# A nanobody against FliT, one variant at a time

The starting design is a 126-residue nanobody that sits against a helical face of its target, the flagellar protein FliT from Piscirickettsiaceae.

Target sequence: MSNKAVKTYMSSIAKDQLILLSHSKNMLLLAQQHKFAELEVLQKQWQPLLEKMLNRYGEQLNIVRAVLLEDAQQMERVLLASQAELGQHFLQSVKANKSVRKYVEP

Starting design: QVQLVESGGGLVQAGDSLRLSCAASGRTFDNYFMGWFRQALGKEREFVAVIYLYIPISYYTDSVKGRFTISRDNAKNTVYLQMNSLKPEDTAVYYCARLKNYFNSEEFTVSQFDYWGQGTQVTVSS

Co-folded model of the target and the binder:
Amino acid sequence: MSNKAVKTYMSSIAKDQLILLSHSKNMLLLAQQHKFAELEVLQKQWQPLLEKMLNRYGEQLNIVRAVLLEDAQQMERVLLASQAELGQHFLQSVKANKSVRKYVEP
Amino acid sequence: QVQLVESGGGLVQAGDSLRLSCAASGRTFDNYFMGWFRQALGKEREFVAVIYLYIPISYYTDSVKGRFTISRDNAKNTVYLQMNSLKPEDTAVYYCARLKNYFNSEEFTVSQFDYWGQGTQVTVSS
């Protein structure tokens, strides 16, 4: 393998690593901003992008793996917190509906 | 709000080395990527280099690969551009910038950066 080929390959992987890092950070930002429609678009693009990069580079992506994992874990925590808030709001609505049913039904 | 201040420009001869600094102040969530652009007289601003700040992954335009190195000192919140083997073609005003909206782009363009320094002149004489 020539020095030219190795150098060209490393340059391509660096650009692709930066693309992965940027996509991951953008998904986390959208989750934190509660912009879930936009987040869904990025999440659909994420899996094909990640699979493409894993197929192309394999273990050479290990240098970015920890950062991508941390972003995913933080995004999960944000989304779970958002679901808990929505769940509480829904329960309050169900309680109000049950109160109305009590007066209308038996 | 982010402020970026470049320094280290000057007049040098072809073959010389020069180190530019970009001191950043202020804090935002999106301070993960920093880059350098340059603008020669009569030309558009062009991409030079970009770095991810927490693991030193960097990418360079072809004309500077192997000669320029972008780096960061996290303790000083400063990004550097080490420029070796300078050529007259490298003569330009050099700007550091923060990536605002890099997303699935295959190119780094001016529109993807949202905070810019005032620039520092680098002049390379033959």

Residues are numbered sequentially along each chain, not by an antibody scheme. All structures and binding outcomes here are computed, not measured in the lab.

The binder's CDR1 lies over target Leu18, Leu21, Ser22 and Lys25. CDR2 covers a stretch from target Ala14 to Lys25 and reaches Ile63 and Val67, while CDR3 spans target Lys15 to Asn26 and extends to Leu42 and Gln45. Each variant is built from, and compared with, the working design, meaning the best one so far.

## 1. Y32F/N104T

Problem: In your view, is Y32F/N104T a gain or a loss for binding?

Solution: Seemingly neither; the prediction is a wash. In CDR1, Phe32 rests against target Lys25 just as tyrosine does. In CDR3, Thr104 gives up asparagine's hydrogen bond to target Gln45 and only grazes Ile19. Neither that bond nor the tyrosine hydroxyl appears essential. The starting design stays.

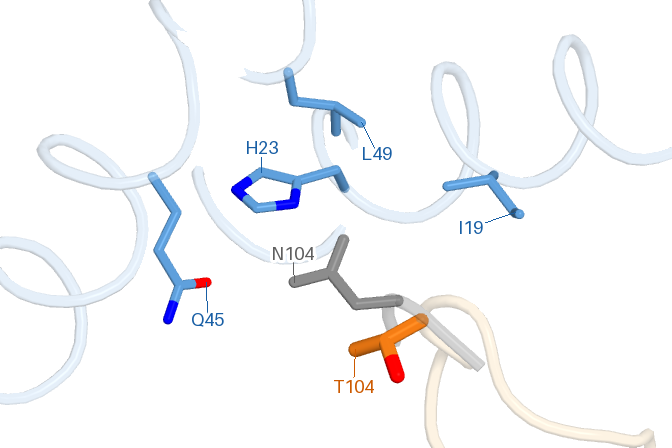
N104T near target Ile19 and Gln45, with the old side chain gray, the new one orange and target residues blue. In every panel, a dashed line is a polar contact in that particular model; the text goes by what most predictions agree on, which may be fewer bonds.

## 2. Y52W

Problem: Does Y52W help or hurt?

Solution: It hurts predicted binding. Tyr52, in CDR2, lies against target Leu21 and Lys25. Tryptophan keeps Leu21 but trades Lys25 for Val67, while binder Tyr32 loses Lys25 and Ile55 loses Val67. The larger ring probably disturbs its neighbours, and Tyr52 stays.

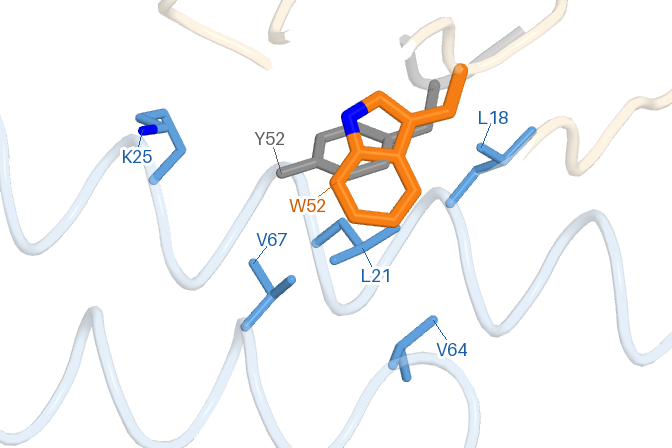
Y52W with target Leu21, Lys25 and Val67.

## 3. Y52G/Y102Q

Problem: Can Y52G/Y102Q out-bind the working design?

Solution: No, it is predicted to fall far short. No reliable pose emerges. Glycine removes the ring that covers target Leu21 and Lys25, and glutamine replaces the CDR3 ring against Ile19 and Ser22. Either loss could be responsible.

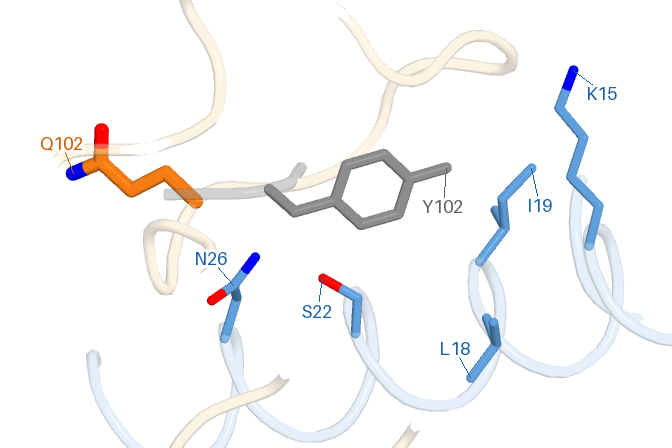
Y102Q with target Ile19, Ser22 and Asn26.

## 4. Y52R/F103G

Problem: Would you expect Y52R/F103G to help the binder engage FliT?

Solution: No, it should hinder engagement severely, and the binder cannot be placed with confidence. Arginine would bring positive charge near target Lys25, while glycine strips away the CDR3 side chain touching target Asn26 and Leu42. Both are plausible costs.

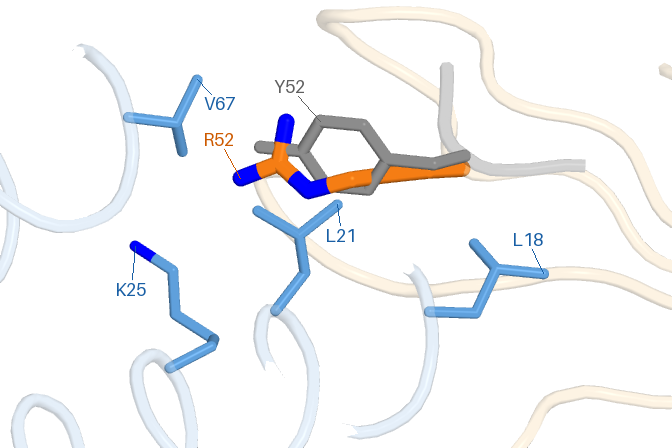
Y52R with target Leu21 and Lys25.

## 5. Y52Q/S58N

Problem: Is Y52Q/S58N a stronger binder?

Solution: No, it is predicted to be weaker. Gln52 meets target Leu18 instead of Leu21 and Lys25, and binder Ile55 picks up Leu21. Nearby, Ser58 skims target Ala14 and Leu18, whereas Asn58 skims only Ala14. Glutamine may be a poor substitute for the ring, though Asn58 could contribute.

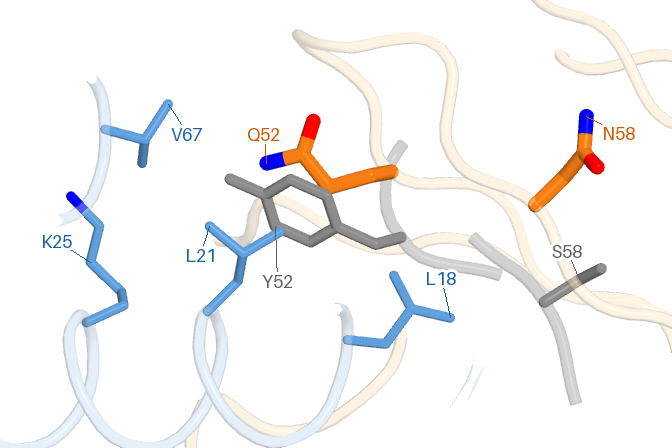
Y52Q/S58N with target Leu18, Leu21 and Lys25.

## 6. V50F

Problem: Would swapping the working design for V50F improve our hit?

Solution: No, the prediction is a setback. At this CDR2 position, valine and phenylalanine both just brush target Leu18. The added bulk buys no new contact, and the contacts do not explain the decline.

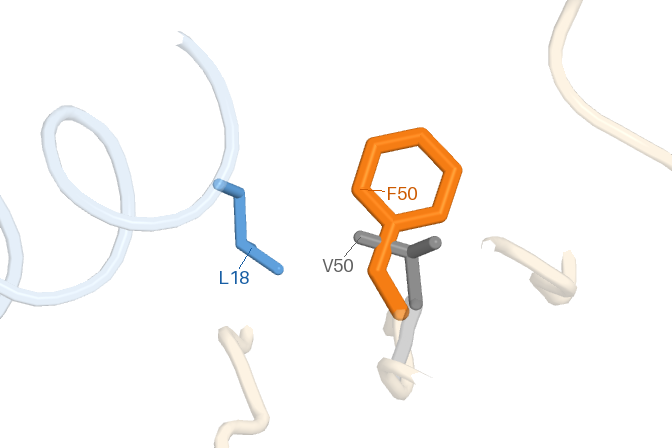
V50F beside target Leu18.

## 7. Y52L/S58I

Problem: Would you call Y52L/S58I a gain or a loss?

Solution: Seemingly a large loss in predicted binding, with no trustworthy pose. Leucine is hydrophobic but lacks tyrosine's reach toward target Lys25, and isoleucine adds branched bulk where serine sits at the rim. Their effects cannot be separated, and the starting design still stands.

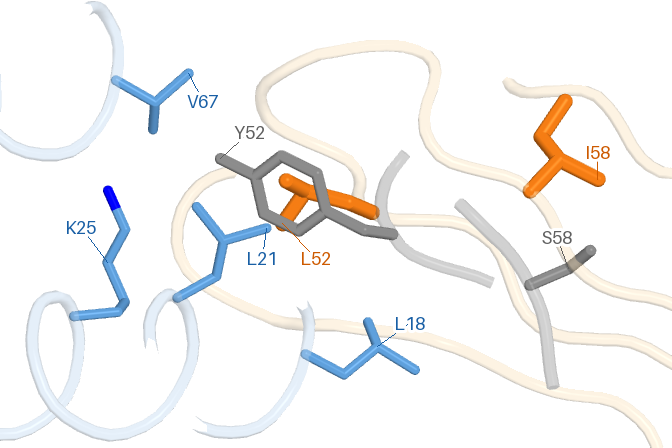
Y52L/S58I with target Leu18, Leu21 and Lys25.

## 8. I55M/Y102H

Problem: Does I55M/Y102H help or hurt?

Solution: It helps, according to the prediction. In CDR2, Met55 keeps target Ile63 but lets go of Val67. Tyr102 lies against target Ile19 and Ser22, with backbone hydrogen bonds to Ser22 and Asn26; His102 retains the Asn26 bond and meets Leu42 instead. The smaller, polar ring may let CDR3 settle better, although neither mutation is tested alone. Both enter the working design.

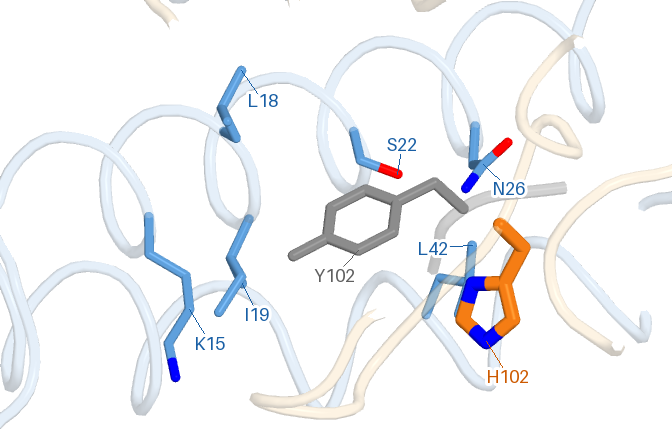
Y102H with target Ile19, Ser22, Asn26 and Leu42.

## 9. I57V/H102F

Problem: Can I57V/H102F out-bind the working design?

Solution: No, it falls short in the prediction. The shorter Val57 keeps target Gln17 and Leu18 but loses Ala14. Phe102 touches target Ser22, His23, Asn26 and Leu42, yet lacks the backbone bond to Asn26. Elsewhere, binder Met55 gains Val67, Phe103 gains a backbone bond to Ser22, and Phe108 loses Leu18. Broader contact need not mean a better fit, and both mutations are dropped.

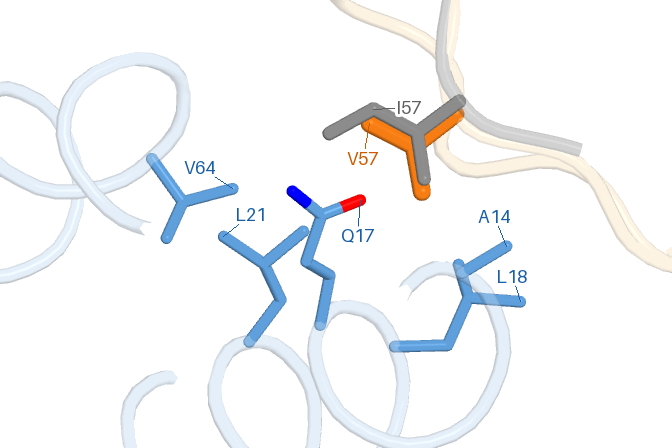
I57V with target Ala14, Gln17 and Leu18.

## 10. Y52F/F103D

Problem: Would you expect Y52F/F103D to help engagement?

Solution: No, it should be a major hindrance, and no dependable pose is found. Phe103 now sits against target Ile19, a hydrophobic neighbour likely to disfavor aspartate. Phe52 removes only a hydroxyl, but this pairing cannot tell us whether that matters.

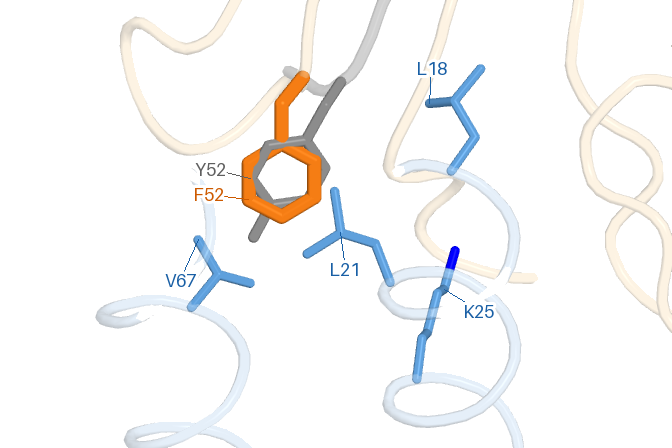
Y52F with target Leu21 and Lys25.

## 11. N101D

Problem: Is N101D a stronger binder?

Solution: Yes, it is predicted to be stronger. Asn101, in CDR3, has a backbone hydrogen bond to target Asn26, whereas Asp101 only grazes Ser22 and Asn26. The benefit seems indirect: binder His102 gains target His23 and bonds to Asn26 through its side chain rather than its backbone, and binder Phe33 gains Lys25. Asp101 joins the working design.

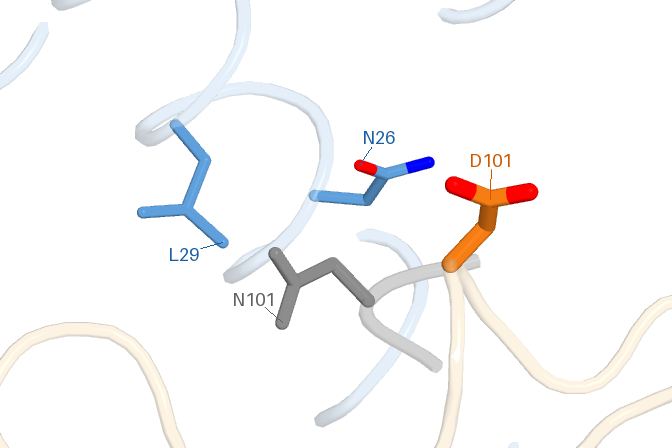
N101D near target Asn26 and Leu29.

## 12. D101T/F108S

Problem: Would switching to D101T/F108S improve our hit?

Solution: No, a major setback is predicted, and the pose becomes uncertain. Threonine removes the newly added charge, while serine removes a CDR3 ring resting on target Lys15 and Leu18. Exposing that leucine could be costly, but both mutations are suspects.

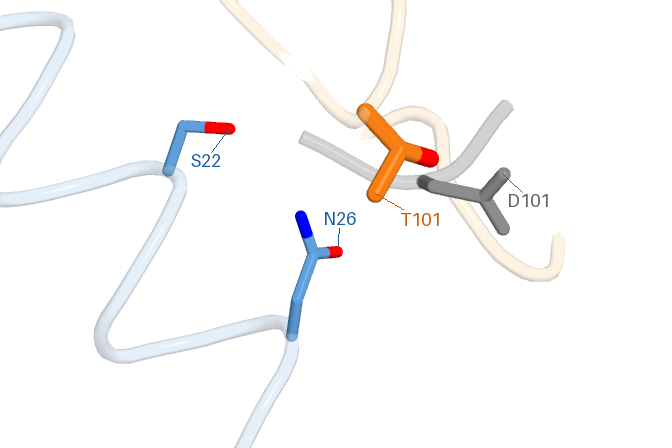
D101T near target Ser22 and Asn26.

## 13. D30V/F108H

Problem: What is your view of D30V/F108H, gain or loss?

Solution: Seemingly a heavy loss, as the prediction offers no convincing pose. Asp30, in CDR1, only brushes target Leu29. Histidine keeps a ring at 108, but its polarity may suit target Leu18 and the carbon chain of Lys15 poorly. A cost from Val30 cannot be excluded.

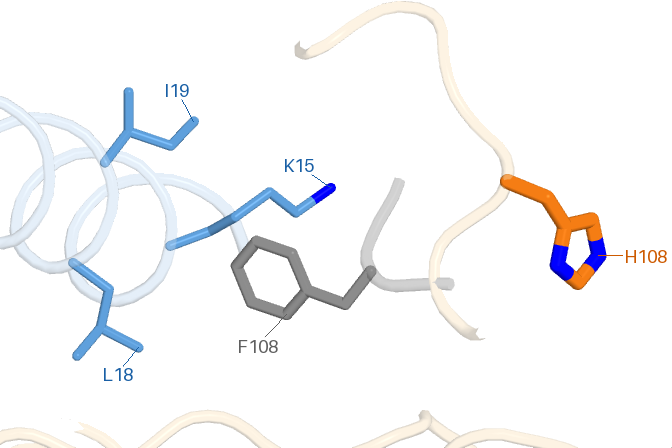
F108H, with the variant laid onto the earlier design's pose, beside target Lys15, Leu18 and Ile19.

## 14. F33L/Y59L

Problem: Does F33L/Y59L help or hurt?

Solution: It hurts predicted binding badly. Phe33 spans target Leu18, Leu21, Ser22 and Lys25, but leucine keeps only Leu18. In CDR2, Leu59 adds target Ala14 and Leu18 to tyrosine's Lys15 contact, and binder Tyr52, Tyr54 and Met55 also find new partners. CDR3 fares worse: His102 loses target Ser22 and His23, and Phe103 loses its backbone bond to Ser22. Shrinking the central ring at 33 is a plausible but unproven cause. The working design stays.

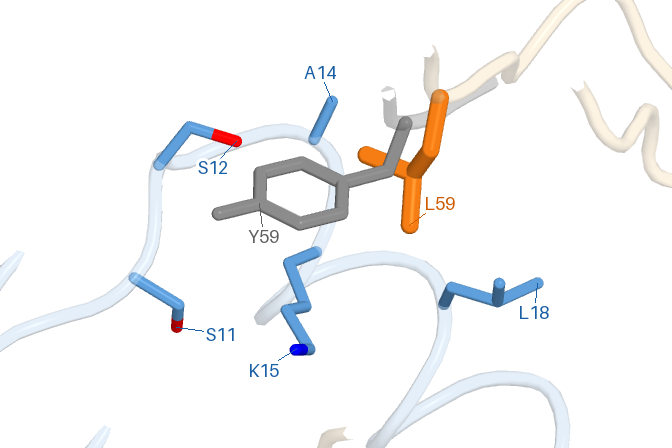
Y59L with target Ala14, Lys15 and Leu18.

## 15. S58L/D101N

Problem: Can S58L/D101N out-bind the working design?

Solution: No, it is predicted to fall far behind. Leu58 skims target Ala14 and Leu18 as serine does. Asn101 recovers its backbone bond to target Asn26 and touches Leu29. Binder Asn104 bonds to target Gln45, and Glu106 forms a salt bridge with target Lys52. However, binder Phe33 loses Lys25, and His102 loses Ser22 and His23. The reversal apparently undoes the arrangement that Asp101 supports, and Leu58 may add to the cost. Neither is kept.

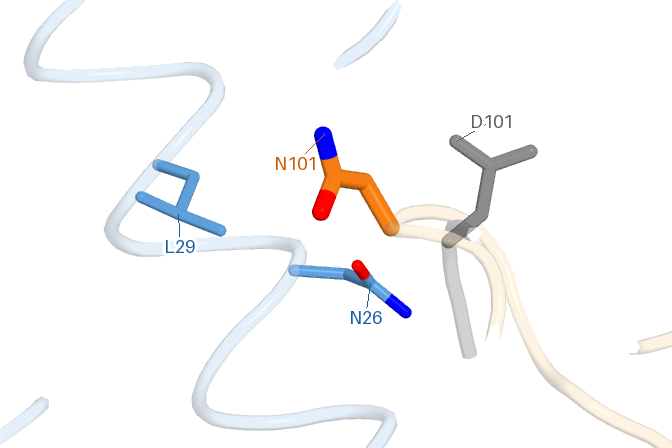
D101N near target Asn26 and Leu29.

## 16. Y59W/F103L

Problem: Would you expect Y59W/F103L to help the binder engage FliT?

Solution: Yes, it should help. Trp59 keeps target Lys15 and extends to Ser11 and Ser12. Leu103 preserves phenylalanine's contacts with target Leu18, Ile19 and Ser22, including the backbone bond to Ser22. Binder Glu106 loses its backbone bond to Lys15, and Phe108 leaves Leu18. Tryptophan's wider coverage may explain the gain, though leucine could also fit better. Both are carried forward.

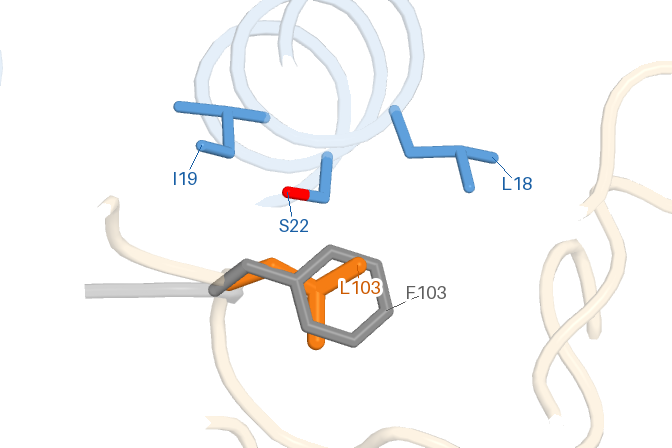
F103L with target Leu18, Ile19 and Ser22.

## What FliT wants from a binder

The best design overall carries I55M/Y59W/N101D/Y102H/F103L. Its predicted binding is far better than the starting design's, and its interface is modelled with confidence.

Final design: QVQLVESGGGLVQAGDSLRLSCAASGRTFDNYFMGWFRQALGKEREFVAVIYLYMPISWYTDSVKGRFTISRDNAKNTVYLQMNSLKPEDTAVYYCARLKDHLNSEEFTVSQFDYWGQGTQVTVSS

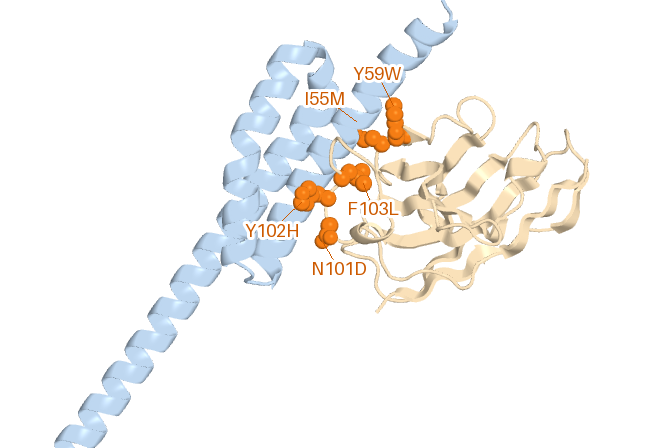
The whole final complex, with the target pale blue, the binder pale orange and side chains that differ from the start as orange spheres.

The predictions favor hydrophobic cover along the target helix bearing Leu18, Ile19 and Leu21. Binder Phe33 and Tyr52 put aromatic rings over Leu21 and Lys25, Ile57 and Leu103 flank Leu18, and Phe108 covers Lys15 and Ile19. At the edges, the favored design uses a broad Trp59 over target Ser11, Ser12 and Lys15, and a flexible Met55 against Ile63.

Around target Ser22, His23 and Asn26, the predictions favor a polar ring at binder position 102, apparently supported by Asp101. His102 hydrogen-bonds to Asn26, while the backbones of Leu103 and Ser105 bond to target Ser22 and Lys15, respectively.

They disfavor tryptophan at 52 and phenylalanine at 50. Every other variant replacing Tyr52 also does worse, as do those that enlarge Ser58, shrink Phe33 or Ile57, put glycine or aspartate at 103, or make 108 polar. Those mutations come in pairs, so treat each as a caution rather than a rule.